The target is an AAA family ATPase (ATPase family protein associated with various cellular activities) from Enterobacterales, and the sequence may be one domain of it: MNSIFYLERNFMHGDRTYTETELLAASTHIVVLAEPGGGKTDLMKSIAQKLNTSVLNASVFAYVGADKENSSLIIDAVDEVARIDQSGIHKLLALARTSKPNRVIMSSRSSEWGLASTSIFEKFLGVSPMIVRLREFDQETL
The binder is a helical minibinder of 88 residues, and its starting sequence is: SALQALKDVRDLLLQEAQRAAIAFAETAERTLSAGATEEERKLIWRLYMGARVAKGVSPESLARIDRVYERHRGAMEEGQRDVEADLQ

Computed backbone of the complex, before any changes:
């Protein structure tokens, strides 16, 4: 097998670049910001695979939650919940808290995540998230 | 149990929305027809809303779950109110 089947991504945190493995070692609570079409869903699937879990769609999770305790929650497209329902991110984070997760990784469009979002995350989960930006693929990587 | 069957639908909804919508229609109808508990009504309402917002559910399956809602509107509305009260 070659790298075509396994396209790891890189992340920016300030001036530093992180690999997927380095990112997961650096924090248990992570928010990944991406541009539209940047591949965040495929990335979230890669992260979930590394953690032996699955990606949860934020809109569905906001209604149903998850039944697992001490789990890794990998929640994709959190920005879609906020656009649909003003209280949606509060409901999502309250449900995440009740699952007592060891790790929470969320994705959002860069334009939809701000200081208020970070404050709400910390209020509900008790930890400030490491906020990173997803780097675009280099054409040579493809 | 009815509650465990509903929890199994929840797990399926997080993984395969189309199969979950089909399983929801059958499980919710059975549970509501037998007289759902408060806990069951709350979970049924959450699952209904989850299935309605999930991607990949066919129009036919959405219509089927909507028919379950309409047949049991009173219980569905009680479930919604009870969930909303829990969030207070």
């Amino acid at each position: 097998m070659n790298s075509i089947f396994y396209l790891e991504r890189n992340f920016m945190h300030g001036d530093r670049t992180y690999t997927e493995t380095e990112l997961l070692a650096a924090s248990t609570h992570i928010v990944v910001l991406a541009e539209p079409g940047g591949g965040k869903t495929d990335l979230m699937k890669s992260i979930a695979q590394k953690l032996n879990t699955s990606v949860l769609n934020a809109s569905v999770f906001a209604y149903v939650g998850a039944d697992k305790e001490n789990s890794s929650l990998i929640i994709d497209a959190v920005d879609e919940v906020a656009r649909i329902d003003q209280s949606g991110i509060h409901k999502l984070l309250a449900l995440a808290r009740t699952s007592k997760p060891n790790r929470v990784i969320m994705s959002s469009r860069s334009s939809e995540w701000g200081l208020a979002s970070t404050s709400i995350f910390e209020k509900f989960l008790g930890v400030s998230p490491m906020i990173v930006r997803l780097r675009e693929f280099d054409q040579e990587t493809l | 149990s009815a509650l465990q069957a509903l929890k199994d639908v929840r797990d399926l909804l997080l993984q395969e929305a189309q199969r979950a919508a089909i399983a929801f229609a059958e499980t919710a109808e059975r549970t509501l027809s037998a007289g759902a508990t408060e806990e069951e009504r709350k979970l049924i309402w959450r699952l209904y809303m989850g299935a309605r917002v999930a991607k990949g559910v066919s129009p036919e399956s959405l219509a089927r779950i909507d028919r379950v809602y309409e047949r049991h509107r009173g219980a569905m509305e009680e479930g919604q109110r009870d969930v909303e009260a829990d969030l207070q």

Where does the binder sit? It covers a largely nonpolar patch on the target: the helix S59 to V64, the neighboring loop residues L56, G65, A66 and D67, and a second helix that includes K91, A94 and L95. In the starting design, helix 1 of the binder places L13 on the target's V60 and L14 on its L56 and V64, while R10 pairs with the acidic D67. Helix 3 of the binder places W45 and M49 on the target's Y63, V53 on S59, V60 and Y63, and R46 in a hydrogen bond to the backbone of Y63. The structures and the changes in binding are both computed, by modelling the interface and scoring it; nothing here is measured.

Problem: L14, on the binder's helix 1, is a purely nonpolar side chain. What does the substitution L14H do?

Solution: The mutant is predicted to bind better, so H14 is carried forward. L14 packs on the target's L56 and V64. H14 keeps L56, gives up V64 and forms a hydrogen bond to the backbone of G65, while the binder's L47 now packs on V64. A likely reason is that histidine is polar enough to hydrogen-bond where leucine cannot.

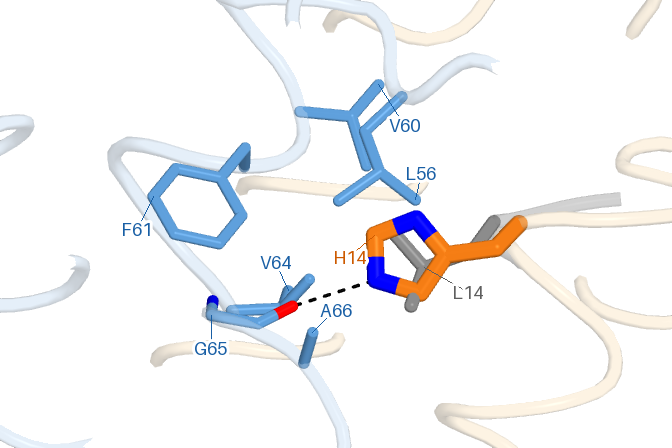
Close-up of L14H, with the old side chain in gray, the new one in orange and the target's L56, V60, F61, V64, G65 and A66 in blue. Here and below, any dashes link polar atoms that lie close in one sampled model; the text goes by what most predictions agree on, which may be fewer bonds.

Problem: Four substitutions come together: L13I on helix 1, M49T on helix 3, and A54V and L87I in loops. Can the binder absorb these modest changes in shape?

Solution: This mutant is predicted to bind far worse, and the best design so far stays as it is. There, L13 packs on the target's V60, M49 on Y63 and L87 on K91, with A54 just reaching V60. The model finds no reliable placement for the mutant, so no new contacts can be read. Threonine, shorter and more polar than methionine, may offer Y63 too little, but the four are not separated.

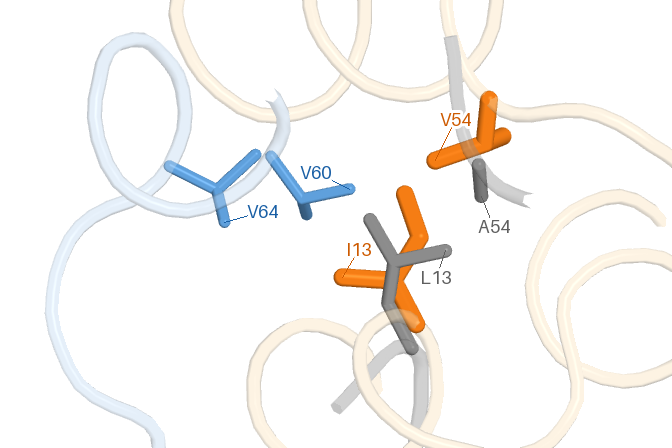
Close-up of L13I and A54V beside the target's V60 and V64.

Problem: What if polar or charged groups replace several contact residues at once, with R10E and L13E on helix 1 and R46Q and L47H on helix 3?

Solution: Binding is predicted to be far worse, and the substitutions are dropped. In the best design so far, R10 and L47 pack on the target's V64, L13 packs on V60, and R46 packs on Y63 and hydrogen-bonds to the backbone of Y63 and V64. None of this can be traced in the mutant, whose position on the target is uncertain. Setting a charged glutamate against nonpolar V60 is a plausible part of the trouble.

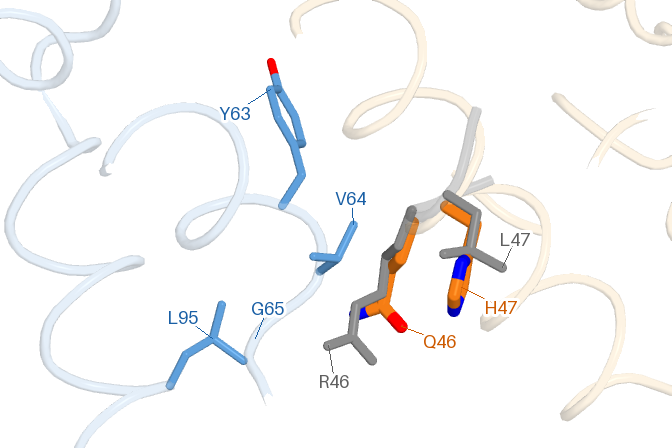
Close-up of R46Q and L47H, laid onto the earlier design's pose, with the target's Y63, V64, G65 and L95.

Problem: Two aromatic side chains arrive together, D11W on helix 1 and R46Y on helix 3. Does the added ring surface help?

Solution: It does not: the mutant is predicted to bind far worse and is set aside. D11 sits near the target's D67, a like charge, so removing it could have helped. R46, however, packs on Y63 and hydrogen-bonds to the backbone of Y63 and V64, and tyrosine has fewer polar groups with which to replace those bonds. That is only an inference, since the mutant has no dependable pose.

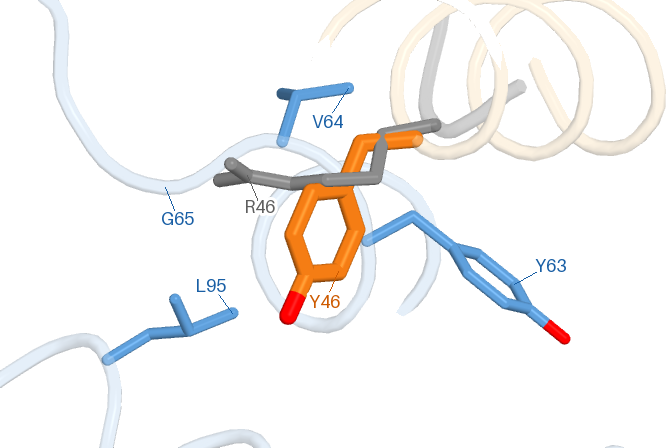
Close-up of R46Y with the target's Y63, V64, G65 and L95.

Problem: L13F is a single substitution on helix 1, exchanging one nonpolar side chain for a larger, aromatic one. Is bigger better here?

Solution: The mutant is predicted to bind worse, so L13 remains. L13 packs on the target's V60, whereas F13 only grazes it, and the binder's L87 no longer packs on K91. The bulkier, flat ring probably fits this spot less well than leucine.

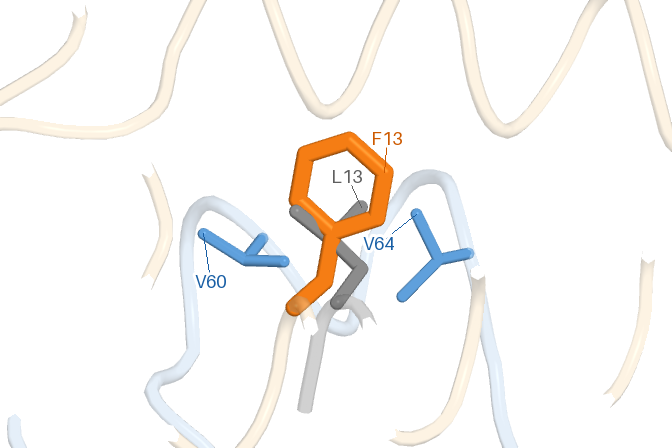
Close-up of L13F with the target's V60 and V64.

Problem: G50, on helix 3, has no side chain at all. How does the design respond to G50Y?

Solution: It is predicted to bind far worse, and G50 stays. The glycine lies close against the target's V60, Y63 and V64 with only slight contact. The mutant cannot be placed with confidence, so its contacts are unknown; tyrosine is probably too large for so tight a space.

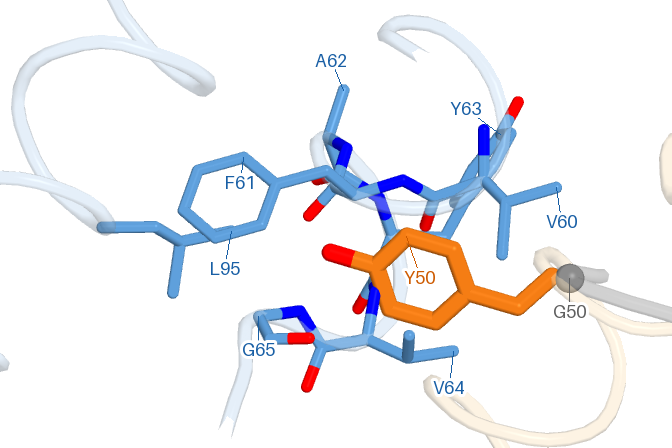
Close-up of G50Y, laid onto the earlier design's pose, with the target's V60, F61, A62, Y63, V64, G65 and L95.

Problem: D11N removes a negative charge from helix 1, and W45V trims an aromatic residue on helix 3. What is the net effect?

Solution: The mutant is predicted to bind about as well as before, which is not enough to replace the best design so far. D11 sits near the target's D67, a like charge, while N11 packs on D67 and hydrogen-bonds to it. Against that, W45 packs on Y63 and V45 has no lasting contact, and L87 also leaves K91. Gain and loss may roughly cancel, though the pair cannot be split.

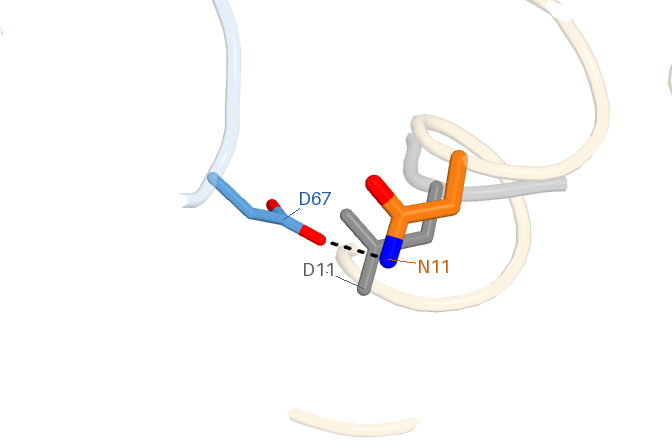
Close-up of D11N with the target's D67.

Problem: Four conservative-looking substitutions are combined: R10M on helix 1, R46K and V53A on helix 3, and K55R in a loop. Is similar chemistry enough?

Solution: Apparently not, as this mutant is predicted to bind far worse and none of the four is kept. Before the change, R10 packs on the target's V64, R46 holds Y63 and the backbone of V64, V53 packs on S59, V60 and Y63, and K55 forms a salt bridge with E80. Afterward the model gives no trustworthy pose. Alanine's smaller nonpolar surface at position 53 may contribute, but the blame cannot be assigned.

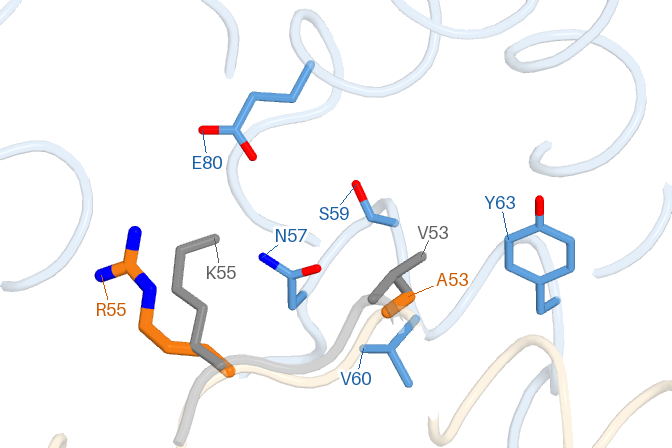
Close-up of V53A and K55R, laid onto the earlier design's pose, with the target's N57, S59, V60, Y63 and E80.

Problem: L13F returns on helix 1, now with W45A and R46M on helix 3 and L87Q in a loop. Can new nonpolar contacts make up for lost polar ones?

Solution: Predicted binding is far worse, and the best design so far is unchanged. M46 packs on the target's Y63, V64 and L95 but lacks R46's hydrogen bonds to the backbone. A45 loses W45's packing on Y63, F13 barely meets V60, and Q87 only brushes K91. H14 gains V60, while V53 trades V60 for the target's I84. Methionine's inability to form arginine's hydrogen bonds may matter, but four changes are mixed here.

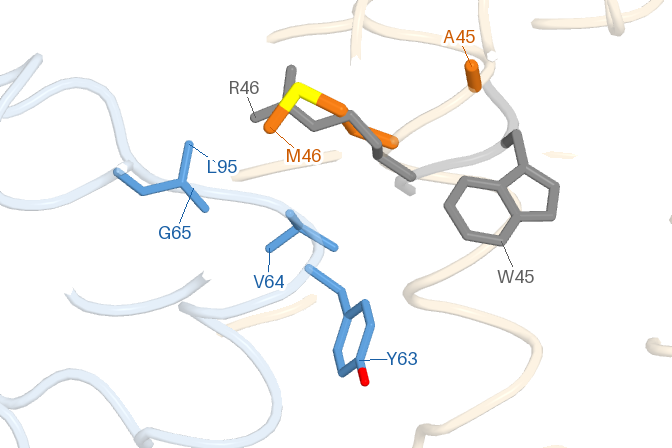
Close-up of R46M and W45A with the target's Y63, V64, G65 and L95.

Problem: H14L puts the original leucine back on helix 1, alongside E16N, R19Q and T31V, three positions facing away from the target. Does the binder miss its histidine?

Solution: The mutant is predicted to bind worse, so H14 stays. L14 packs on the target's L56 and V64, but the hydrogen bond to the backbone of G65 is gone, and L47 leaves V64. The other three residues touch nothing on the target before or after. Losing a polar contact that leucine cannot make fits the result, although the companions may also play a part.

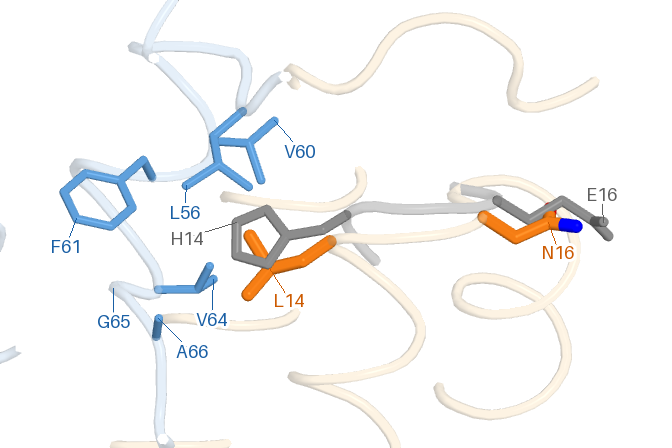
Close-up of H14L and E16N with the target's L56, V60, F61, V64, G65 and A66.

Problem: D11S on helix 1 joins three loop substitutions, A54V, K55F and L87Q. What becomes of the edges of the interface?

Solution: This mutant is predicted to bind far worse and is not carried forward. D11 lies near the like-charged D67 of the target, A54 just reaches V60, K55 forms a salt bridge with E80, and L87 packs on K91. No new contacts can be trusted, because the pose is unsettled. Uncharged phenylalanine cannot form the salt bridge with E80, which may be one factor among four.

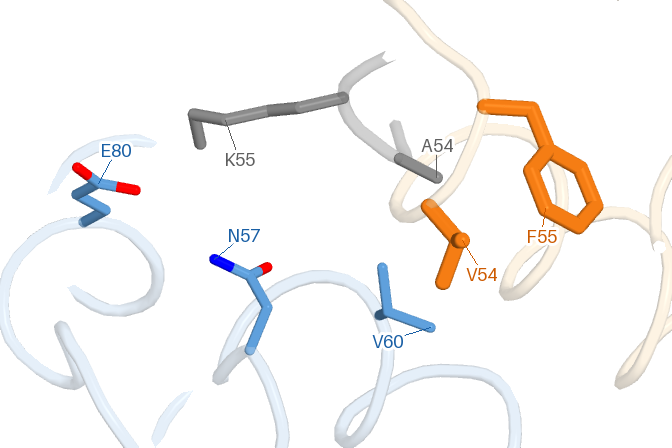
Close-up of K55F and A54V, laid onto the earlier design's pose, with the target's N57, V60 and E80.

Problem: Helix 1 is heavily rewritten with R10E, D11R, L13A and H14W. Can a new set of charges and sizes do the same job?

Solution: The prediction is far worse binding, and helix 1 keeps its residues. In the best design so far, R10 packs on the target's V64, L13 on V60 and H14 on L56, with H14 also bonded to the backbone of G65; D11 is near D67. The mutant has no clear position from which to read replacements. Alanine offers V60 much less surface than leucine, a possible cause that is not isolated.

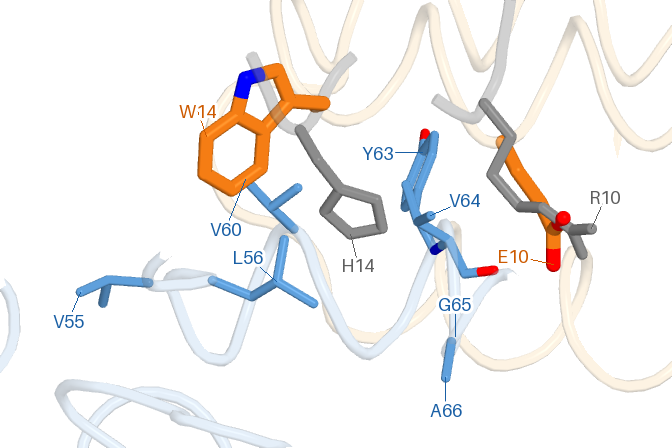
Close-up of H14W and R10E with the target's V55, L56, V60, Y63, V64, G65 and A66.

Problem: R46N, alone on helix 3, swaps a long charged side chain for a short polar one. Is polarity sufficient?

Solution: The mutant is predicted to bind worse, and R46 is retained. N46 still packs on the target's Y63, but the hydrogen bonds to the backbone of Y63 and V64 disappear. W45 also stops packing on Y63, and L47 on V64. Asparagine is probably too short to do arginine's work.

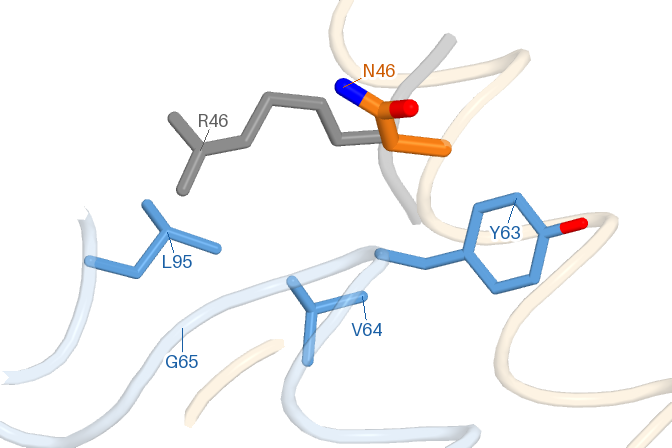
Close-up of R46N with the target's Y63, V64, G65 and L95.

Problem: G50A adds just one methyl group on helix 3. Is there room for it?

Solution: Binding is predicted to be worse, so the glycine stays. A50 does pack on the target's V60, and H14 gains V60 as well, yet W45 drops its packing on Y63 and L87 its packing on K91. Even this small increase in size seems to disturb the neighboring contacts.

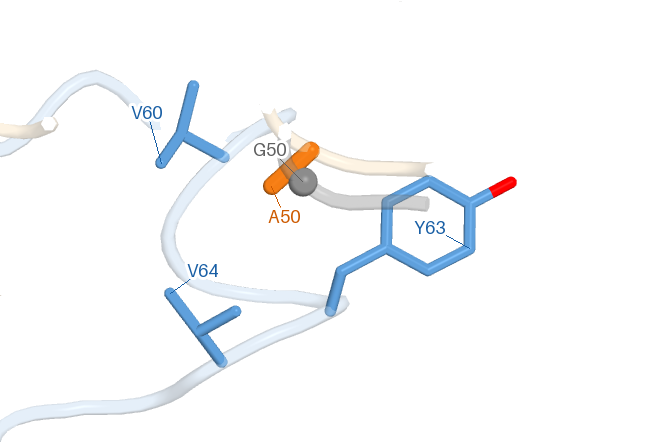
Close-up of G50A with the target's V60, Y63 and V64.

Problem: A51L on helix 3 and Q80R on helix 5 both change residues that do not touch the target. Can they matter?

Solution: They can: the mutant is predicted to bind better, and both substitutions are carried forward. Neither new side chain has a steady contact with the target, and the salt bridge from the binder's K55 to the target's E80 is even lost. The contacts therefore do not explain the gain.

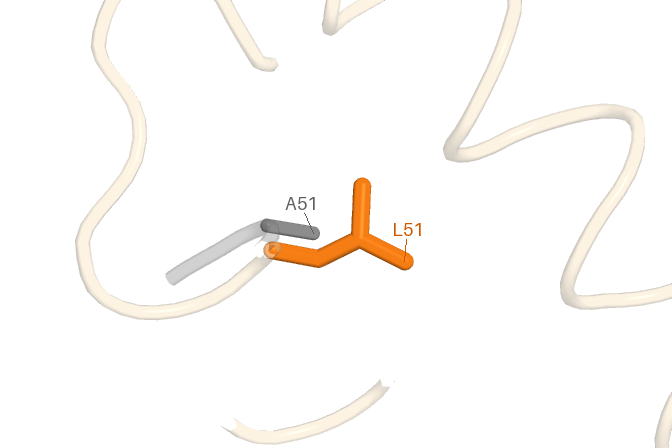
Close-up of A51L, where no target residue is close enough to be drawn.

Problem: M49F, on helix 3, replaces a flexible nonpolar side chain with an aromatic one. Does Y63 of the target welcome a second ring?

Solution: The mutant is predicted to bind far worse, and M49 stays. Both M49 and F49 pack on Y63, so the direct contact survives on paper. The one other change noted is that the binder's D11 comes near the target's D67, a like charge. That seems too little to account for so large a drop, which remains largely unexplained.

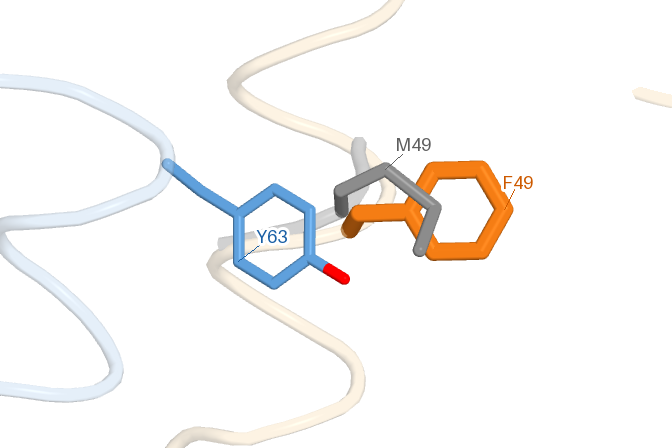
Close-up of M49F with the target's Y63.

Problem: Four substitutions lie mostly outside the interface: A20G and T31I on helix 2, E77P in a loop and E84D on helix 5. Do they leave binding alone?

Solution: No, the mutant is predicted to bind better, and all four are carried forward. Only D84 comes near the target, just touching K91. Elsewhere, the binder's R80 now hydrogen-bonds to the backbone of A62, though it also lies near the like-charged K91, and R10 packs on G65. L13 leaves V60 and V53 leaves S59. The new polar contact from R80 may help, but no single substitution can claim the gain.

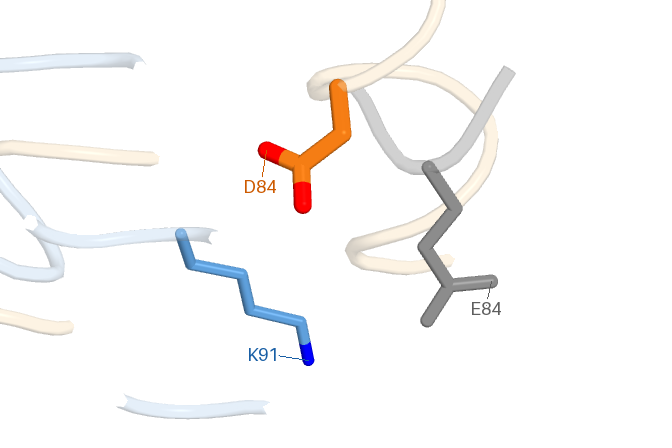
Close-up of E84D with the target's K91.

Problem: M49F is tried again on helix 3, this time with R80V on helix 5. Does the newer background tolerate it?

Solution: This mutant, too, is predicted to bind far worse, and both residues revert. F49 still packs on the target's Y63. V80 has no steady contact, whereas R80 hydrogen-bonds to the backbone of A62 and packs on Y63 and K91. V53 gains S59 and V83 gains Y63, but H14 leaves V64 and W45 leaves Y63. Valine cannot replace arginine's hydrogen bond, though M49F alone already brings a large drop, so the share due to R80V is unknown.

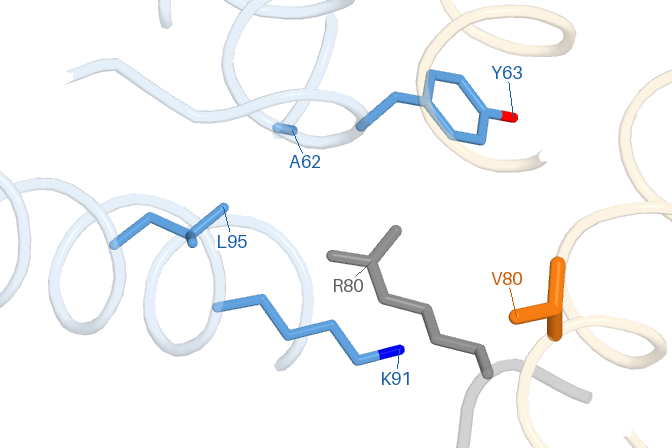
Close-up of R80V with the target's A62, Y63, K91 and L95.

Problem: R10A on helix 1, L43A and L47I on helix 3 and D84T on helix 5 are combined. How much can be trimmed away?

Solution: Not this much, it seems: predicted binding is far worse, and the best design so far stands. There, R10 packs on the target's V64, G65 and A66 and hydrogen-bonds to the backbone of V64, L47 packs on V64, and L43 and D84 make only light contact. The mutant's pose is too uncertain to compare. Alanine cannot form arginine's hydrogen bond, a likely but unisolated contribution.

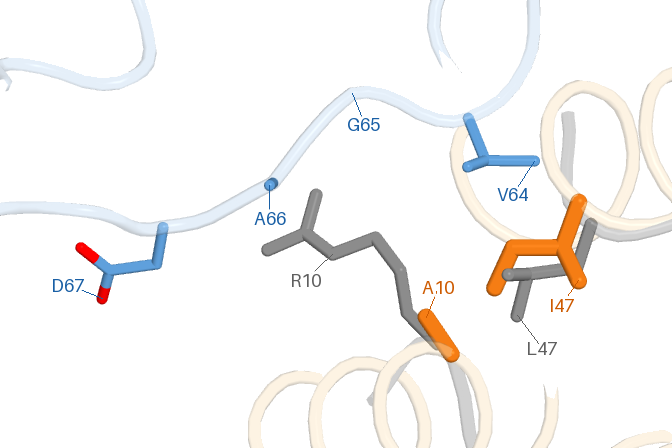
Close-up of R10A and L47I, laid onto the earlier design's pose, with the target's V64, G65, A66 and D67.

The best design overall is therefore the one carrying L14H, A51L, Q80R, A20G, T31I, E77P and E84D, and it is predicted to bind far better than the starting design. Its sequence is: SALQALKDVRDLLHQEAQRGAIAFAETAERILSAGATEEERKLIWRLYMGLRVAKGVSPESLARIDRVYERHRGAMPEGRRDVDADLQ

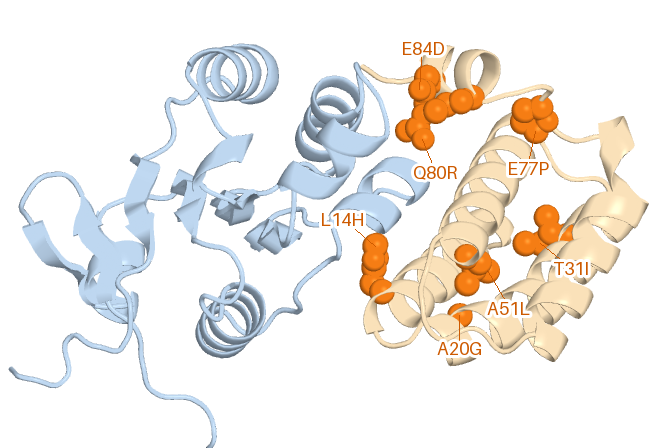
The whole final complex, with the target in pale blue, the binder in pale orange and the side chains that differ from the start as orange spheres.

What does this target want from a binder? The predictions favor a nonpolar surface against V60, Y63 and V64, edged with side chains that hydrogen-bond to the exposed backbone. The clearest evidence comes from substitutions made alone. Position 14 favors histidine, which reaches the backbone of G65, over leucine. Position 46 favors arginine, which packs on Y63 and bonds to the backbone; asparagine is worse, and every other replacement fails in company. Position 50 favors glycine, since both alanine and tyrosine cost binding. Position 13 favors leucine over phenylalanine, and position 49 favors methionine over phenylalanine, though the contacts do not show why.

Other positions call for more caution. R10, L47 and V53 contact the target in the final design, and every mutant that changes one of them is far worse, but always alongside other substitutions. R80 looks useful for its bond to the backbone of A62, yet its removal is tested only together with M49F. W45 packs on Y63, but valine there, paired with D11N, leaves predicted binding about the same, so an aromatic residue is not shown to be essential. The salt bridge from K55 to E80 also seems dispensable, since one improved mutant lacks it.

The predictions advise against adding bulk at position 50, exchanging leucine 13 or methionine 49 for phenylalanine, and giving up the hydrogen bonds of R46. They also suggest that residues away from the interface deserve attention, because both later gains come from groups of substitutions that mostly do not touch the target.